Engineer: Let's begin with the two sequences. The target is an RNA-binding S4 domain-containing protein from bacteria: MNFTIEGEWIELCQLLKACNLCESGGAAKTLIQGGLVLVDGSVEQRRRKKIYPGQTVLCKDICITTK
The binder to improve is a nanobody, numbered straight along its chain: EVQLVESGGGLVQPGGSLRLSCAASGRTDDLLMMAWFRQAPGQEREFVAGILLIGEKPLYADSVRGRFTNSRDNSKNTLYLQMNSLRAEDTAVYYCAAVEPKHIFRIKSASDYDYWGQGTLVTVSS

A model of the two together, with the target as the first chain:
Amino acid sequence: MNFTIEGEWIELCQLLKACNLCESGGAAKTLIQGGLVLVDGSVEQRRRKKIYPGQTVLCKDICITTK
Amino acid sequence: EVQLVESGGGLVQPGGSLRLSCAASGRTDDLLMMAWFRQAPGQEREFVAGILLIGEKPLYADSVRGRFTNSRDNSKNTLYLQMNSLRAEDTAVYYCAAVEPKHIFRIKSASDYDYWGQGTLVTVSS
């Protein structure tokens, strides 16, 4: 699904849920803290990391570009 | 428009090495990812390796991890695939592909890539 950030940013775990990459906050935590999520090409393990428009998130072979 | 031209294919014995090159030209500034796919006769195109251009993050199919190395030369707009320890099952036509930014993009799905080269044949045979 296309993702447009409504405010200035969205938390990484919330982004993964909003894009249907996981079913729950617990699943998002597992993916993020397990090192399976890249933000702008780098592993991100902070589930509350702020994601701004124009960033690229890779998870489960799905690449999301935020706007 | 982006044009992609592959080179470096050929005949090699099992255990050998080849280095493929993909030269990109045109409007390459906004590409999100460049990748290599391969297609053996009677098979669909299969993801081999890619580079997410932001951060220069290489990605690999499990079948080639540890044997192939993907890299990029920004000054030449060239994507390289170093293939080591080649096996008969690596025989295929290898294609370079690229994609512009999308909201959602499946990195291993050939149908999601916008630009394709003509392919270069790699044959691994005794």

Analyst: Everything said here about structure or binding comes from computation, not from the bench, so whether any of these designs truly binds is unknown.

Engineer: Which part of the target are we looking at?

Analyst: A patch made mostly of strands and loops. Its strand residues are L38, G54, T56, L58, I62, C63, I64, T65 and T66. Its loop residues are M1, N2, F3, D40, G41, K60, D61 and K67, and C19 comes from a helix. So it offers greasy side chains, strand backbone that can hydrogen bond, and two acids, D40 and D61. The binder's variable loops are CDR1, CDR2 and CDR3. For the starting design, the model settles on no reliable placement against the target, so its contacts can't be read. That design is our first template.

Engineer: The first step is I107->H, in CDR3. Is it predicted to favour binding or disfavour it?

Analyst: I107 has no readable contact in the template, for the reason just given. The change is predicted to disfavour binding, by a plain margin, and the template stays. H107 has no dependable placement either, so the contacts don't explain the result. All we can say is that a greasy side chain has given way to a more polar one.

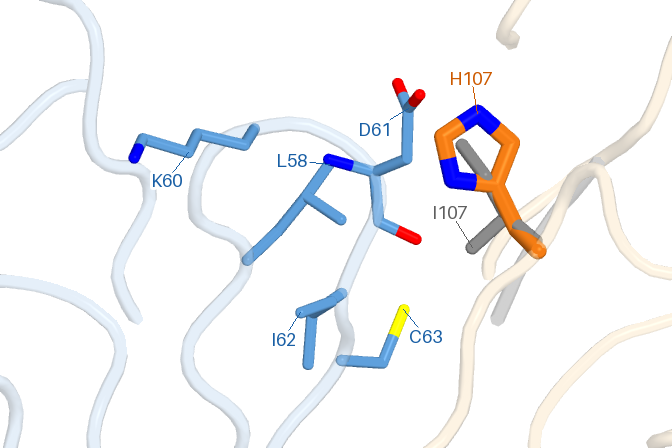
Close-up of I107->H near target residues L58, K60, D61, I62 and C63, with the old side chain in gray, the new one in orange and the target in blue. Each close-up shows one of several predicted models, with close polar atoms joined by dashes; some don't hold up in repeat predictions, and the text doesn't count them.

Engineer: Next is a pair in the same loop, I104->N/F105->Y. What is it expected to do to the strength of the complex?

Analyst: Neither old residue has a contact we can trust. The pair is predicted to weaken the complex, again plainly, so neither change is kept. The placement remains unsettled, and the contacts offer no reason. Both changes add polarity, but they came together, so the loss can't be pinned on one.

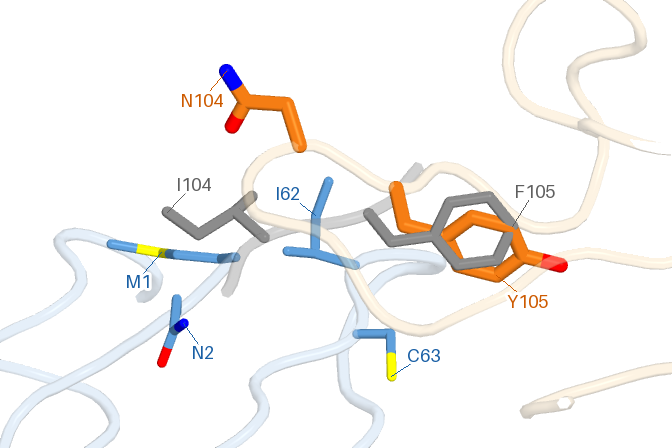
Close-up of I104->N/F105->Y near target residues M1, N2, I62 and C63.

Engineer: Assume L32->G/H103->R were introduced, one change in CDR1 and one in CDR3. Is binding to the target predicted to drop?

Analyst: L32 and H103 start with no readable contacts. No, binding is predicted to rise, and by a large amount. Both changes join the template, which now has a placement worth reading. Yet neither G32 nor R103 holds a lasting contact with the target in it, so the contacts don't show why the gain is so large, or how the two changes share it.

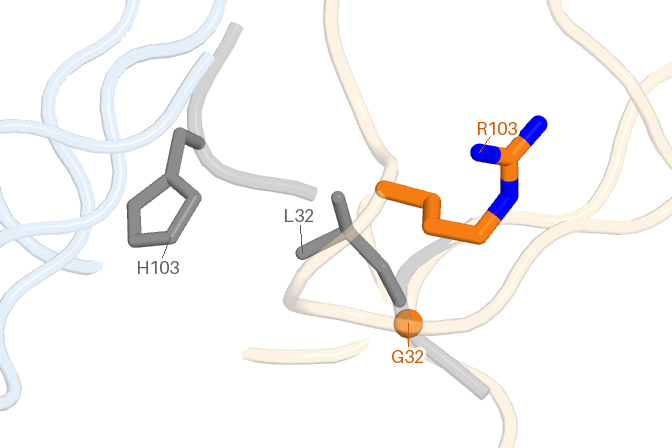
Close-up of L32->G/H103->R, with the old binder laid onto the new pose and no target residue close enough to be drawn.

Engineer: Now K102->G, in CDR3. Following it, how does the binder compare with the template in its predicted binding?

Analyst: K102 uses its backbone to hydrogen bond with the target's N2. With glycine there, the binder is predicted to bind better than the template, so the change is kept. G102 pairs backbone to backbone with F3 and T65. R103 now hydrogen bonds to N2 and pairs with T65's backbone, and L52 reaches L58. Some contacts go: I54 with T56, I104 with C63, and F105 with M1. A likely reason is that glycine, having no side chain, lets the loop sit closer to the target's backbone.

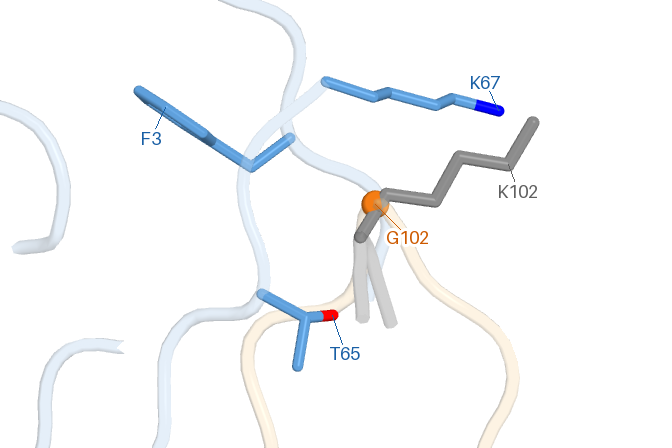
Close-up of K102->G near target residues F3, T65 and K67, with the old binder laid onto the new pose.

Engineer: Over to CDR2, with G55->H. Does the model say it favours binding?

Analyst: G55 only grazes the target's D40. The change is predicted to disfavour binding, heavily, and glycine stays. The placement is no longer reliable, so there are no new contacts to read. Histidine's bulk may be too much for a spot where glycine sits so near the target, but that is an inference.

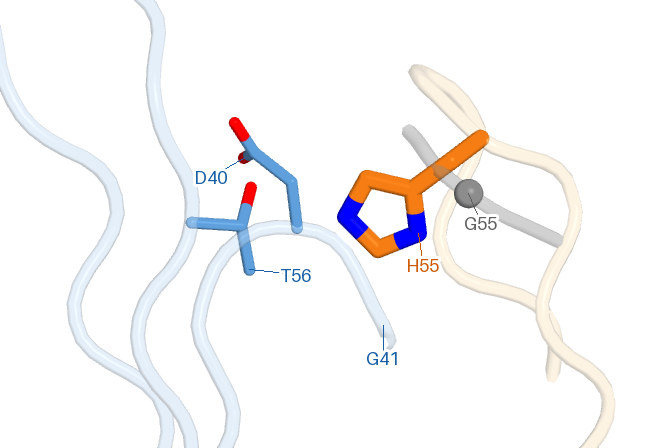
Close-up of G55->H near target residues D40, G41 and T56.

Engineer: Still in CDR2, take L52->N. What does it do to the predicted strength of the complex?

Analyst: L52 rests against T56 and L58. The prediction is nothing notable: the two designs come out about level, and the template keeps L52. N52 still touches T56, and it hydrogen bonds to both T56 and D40, but it gives up L58. Elsewhere F105 gains T65 while K57 loses L38. Probably the new polar contacts roughly offset the lost greasy ones.

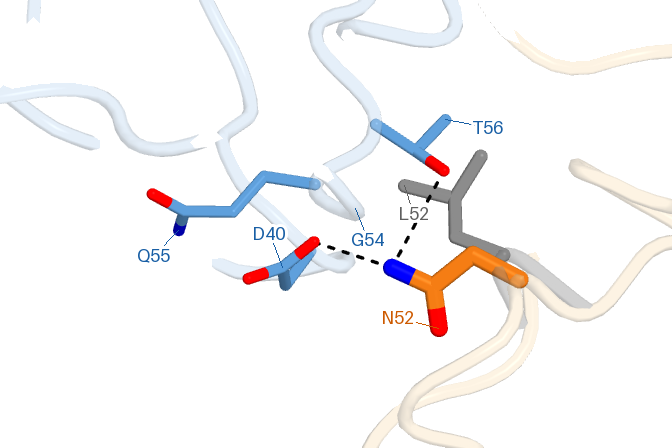
Close-up of L52->N near target residues D40, G54, Q55 and T56, with the old binder laid onto the new pose.

Engineer: Assume G55->N were introduced, a smaller side chain than the histidine tried there. Is binding predicted to drop?

Analyst: The template still has G55 just grazing D40. Yes, binding is predicted to drop, plainly though not as far as with histidine, and the change is dropped. N55 does gain something, a side-chain hydrogen bond to D40's backbone. But L52 loses T56 and L58, and R106 loses I62. The new bond seems not to repay that lost greasy contact, and once again a side chain at 55 looks costly.

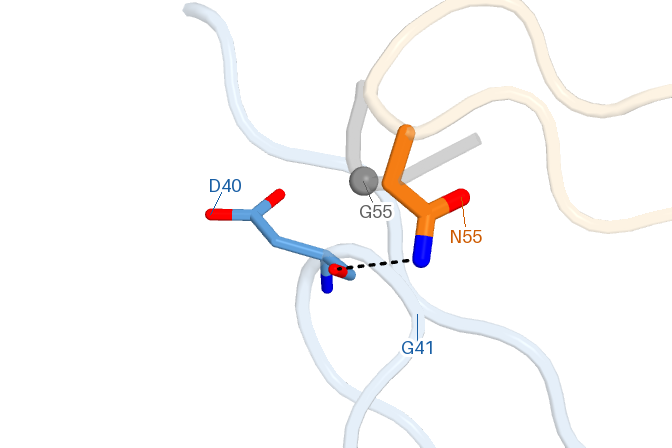
Close-up of G55->N near target residues D40 and G41.

Engineer: Back to CDR3 for P101->V. How does the resulting binder compare with the template in predicted binding?

Analyst: P101 sits at the edge of the site, lightly touching T65 and K67. The binder is predicted to bind better than the template, so V101 is carried forward. V101 itself touches the same two residues just as lightly. The visible difference is further along the loop, where I107 now presses against C63. That extra greasy contact may help, though the contacts don't show how a change at 101 brings it about.

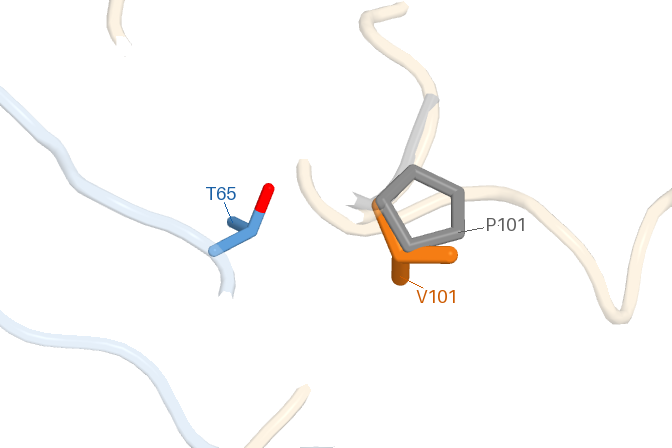
Close-up of P101->V near target residue T65.

Engineer: The next step pairs CDR2 with CDR3: I54->K/I107->F. Is the pair predicted to favour binding or disfavour it?

Analyst: I54 lies against the target's D40, G54 and Q55. I107 touches L58, D61 and C63, and pairs with D61 through the backbone. The prediction favours the pair, by a plain margin, and both changes enter the template. K54 gives up G54 and Q55 but forms a salt bridge with D40. F107 keeps every contact I107 had, and L52 picks up C63. Lysine's positive charge suits the acidic D40, which is a plausible source of the gain, but the step doesn't separate the two changes.

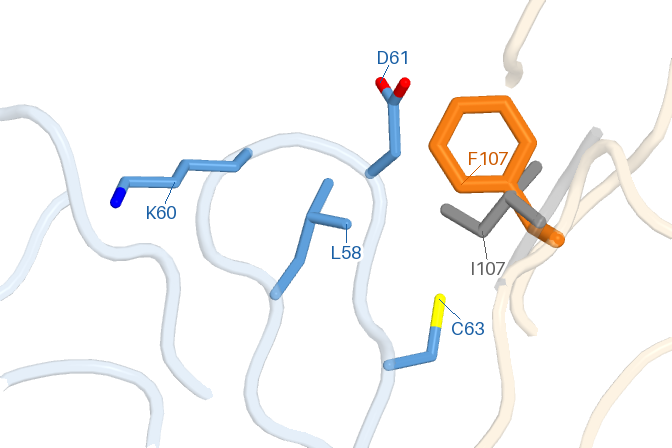
Close-up of I107->F near target residues L58, K60, D61 and C63.

Engineer: Then I104->H/F105->S, in the middle of CDR3. What is the predicted effect on the strength of the complex?

Analyst: I104 is well buried in the template, against M1, F3, C19 and I64, with a backbone pairing to M1. F105 covers C63 and pairs with its backbone. The two changes are predicted to weaken the complex greatly, and the template stands. H104 loses F3, though its side chain hydrogen bonds to C19's backbone. S105 keeps the backbone pairing but no longer covers C63. M33 moves onto C63, while F107 leaves it and K54 loses its salt bridge with D40. The likely reason is that smaller or more polar side chains fill this greasy patch poorly, with the blame shared between the two.

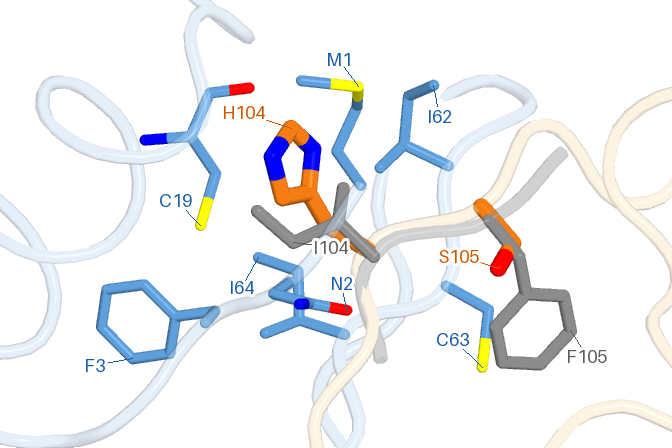
Close-up of I104->H/F105->S near target residues M1, N2, F3, C19, I62, C63 and I64.

Engineer: Assume K57->N/R103->I were introduced. Should we expect binding to drop?

Analyst: K57, in CDR2, lies along L38. R103, in CDR3, hydrogen bonds to N2 and holds T65 through backbone bonds. Yes, binding is predicted to drop, and by a lot, so neither change is kept. N57 shifts from L38 to G41. I103 keeps the backbone bonds to T65 and touches M1, but it loses the bond to N2, and K54's salt bridge with D40 goes too. Isoleucine's side chain can't hydrogen bond, which may explain part of the loss, but this pair alone can't say which change matters more.

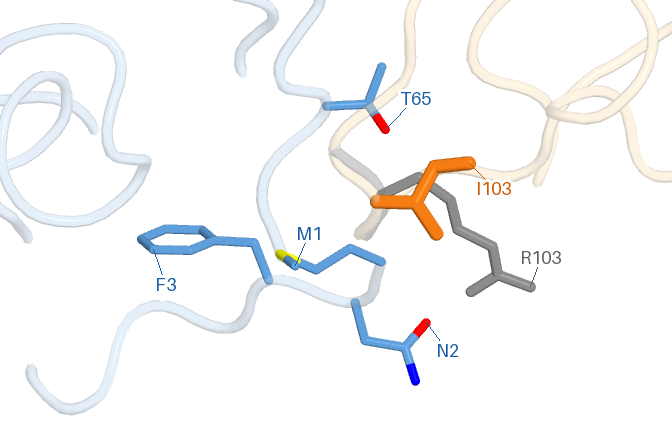
Close-up of R103->I near target residues M1, N2, F3 and T65.

Engineer: G102->T/F105->L puts two changes in CDR3. How would the binder compare with the template in its predicted binding?

Analyst: G102 is bonded through its backbone to F3 and T65, and F105 covers C63 and pairs with it. The new binder is predicted to bind far worse than the template, which is unchanged. The reliable placement is gone, so neither T102 nor L105 has contacts to compare. Threonine adds bulk where glycine had none, and leucine removes an aromatic ring. Either could be at fault.

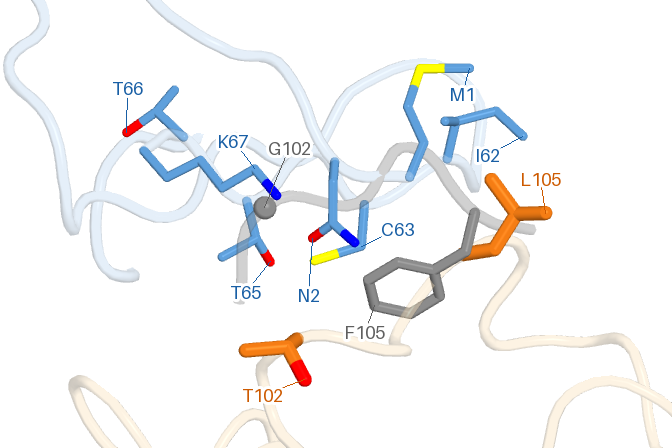
Close-up of G102->T/F105->L near target residues M1, N2, I62, C63, T65, T66 and K67.

Engineer: What about K57->L/F107->I? Is that pair predicted to favour binding?

Analyst: K57 touches L38. F107 touches L58, D61 and C63, with its backbone pairing to D61. Neither for nor against, it seems: the prediction is about level, and the template keeps K57 and F107. L57 stays on L38 and adds G41, and I107 has the same contacts as F107. That fits simple chemistry, since leucine suits a greasy neighbour like L38, and isoleucine and phenylalanine are both greasy.

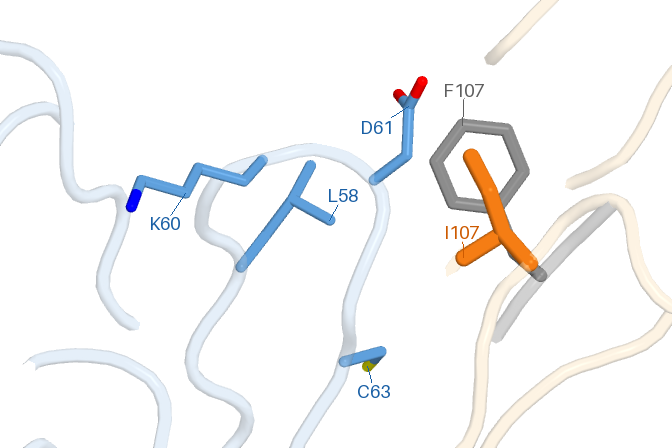
Close-up of F107->I near target residues L58, K60, D61 and C63.

Engineer: Take G32->A/E100->A, one in CDR1 and one at the start of CDR3. What do they do to the complex's predicted strength?

Analyst: G32 just grazes T65, and E100 hydrogen bonds to T65 through its backbone. The pair is predicted to weaken the complex, plainly, and is not adopted. A32 sits more firmly on T65, but A100 loses the hydrogen bond and only brushes that residue. The lost bond is a reasonable suspect, though the two changes can't be told apart.

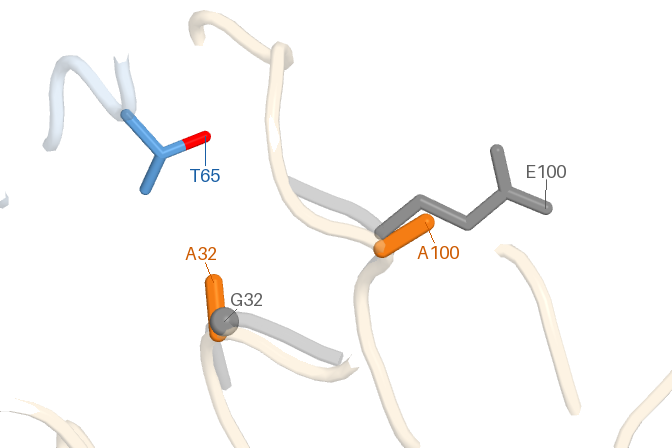
Close-up of G32->A/E100->A near target residue T65.

Engineer: Assume R103->L were introduced, this time with nothing else. Is binding predicted to drop?

Analyst: R103 still hydrogen bonds to N2 and holds T65 through its backbone. Yes, a large drop is predicted, and arginine stays. L103 rests against N2 but can't hydrogen bond to it with its side chain, though both backbone bonds to T65 survive. K57 gains G41, while K54 loses its salt bridge with D40 and E100 its bond to T65. Here the change stands alone, so the loss does belong to position 103. The greasy side chain seems unable to replace arginine's polar contact.

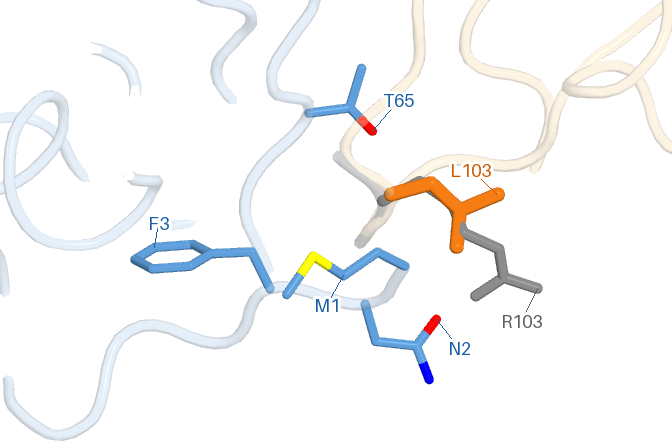
Close-up of R103->L near target residues M1, N2, F3 and T65.

Engineer: And G32->V/I104->Y? How does that binder compare with the template in predicted binding?

Analyst: G32 grazes T65, and I104 fills the pocket of M1, F3, C19 and I64 while pairing with M1's backbone. The binder is predicted to bind far worse than the template, so both changes are left out. V32 presses on T65. Y104 reaches I62 but loses F3 and the backbone pairing with M1. Three polar contacts vanish as well: K54 with D40, E100 with T65, and R103 with N2. Tyrosine is larger than isoleucine and may fit the pocket less well, but valine at 32 could also contribute.

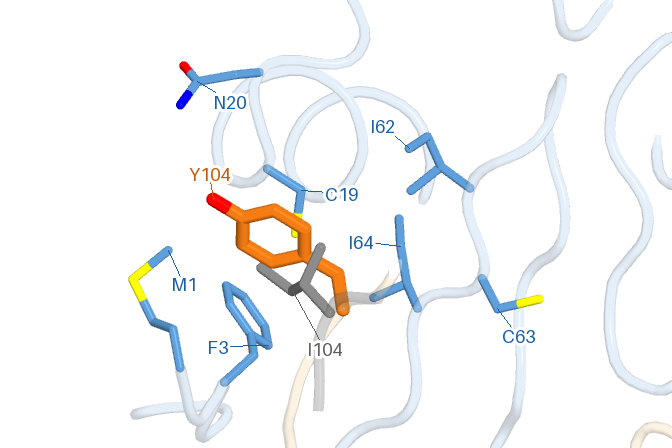
Close-up of I104->Y near target residues M1, F3, C19, N20, I62, C63 and I64.

Engineer: That was the last step. Which design stands as the overall best?

Analyst: The template reached with I54->K/I107->F. Compared with the start it carries L32->G, I54->K, P101->V, K102->G, H103->R and I107->F, and it is predicted to bind far better. Its sequence is: EVQLVESGGGLVQPGGSLRLSCAASGRTDDLGMMAWFRQAPGQEREFVAGILLKGEKPLYADSVRGRFTNSRDNSKNTLYLQMNSLRAEDTAVYYCAAVEVGRIFRFKSASDYDYWGQGTLVTVSS

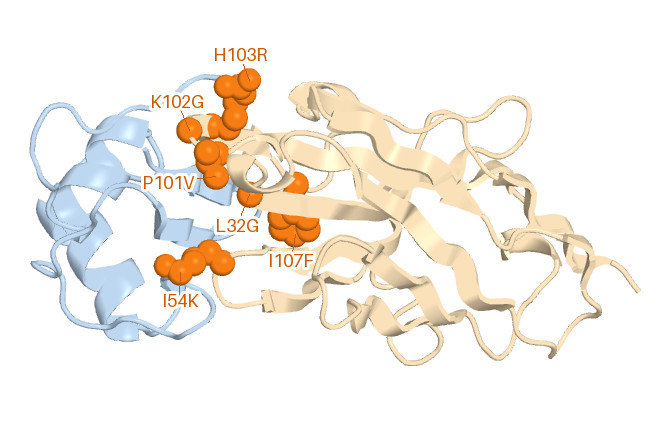
The whole final complex, with the target in pale blue, the binder in pale orange and the side chains that differ from the start as orange spheres.

Engineer: So what does this target want from a binder?

Analyst: The predictions favor a CDR3 that runs along the target's backbone and fills its greasy patch. At 102, glycine is the best supported choice: it beat lysine on its own, while threonine failed only in company. At 103, keep arginine for N2, since leucine alone was costly and isoleucine fared badly in a pair. At 104 and 105, isoleucine and phenylalanine cover M1, F3, C19, I64 and C63. Every replacement there was predicted to do worse, but always as part of a pair.

Engineer: And the rest of the site?

Analyst: At 107 a greasy side chain looks right, with phenylalanine and isoleucine seemingly interchangeable and histidine disfavoured in the starting design. At 55, keep glycine, because histidine and asparagine each lost alone. At 54, lysine opposite D40 is promising but not proven separately. Positions 52 and 57 look tolerant: asparagine at 52 was level, and so was leucine at 57 in a pair. Valine at 101 helped, for reasons the contacts leave unclear. Glycine at 32 and glutamate at 100 are best left alone, though they were only tested in pairs. R106 on I62 and K108 with D61 also belong to the modelled interface, but no step tested them. Above all, avoid bulk at 55, greasy side chains at 103, and polar ones in the pocket that 104 and 105 fill.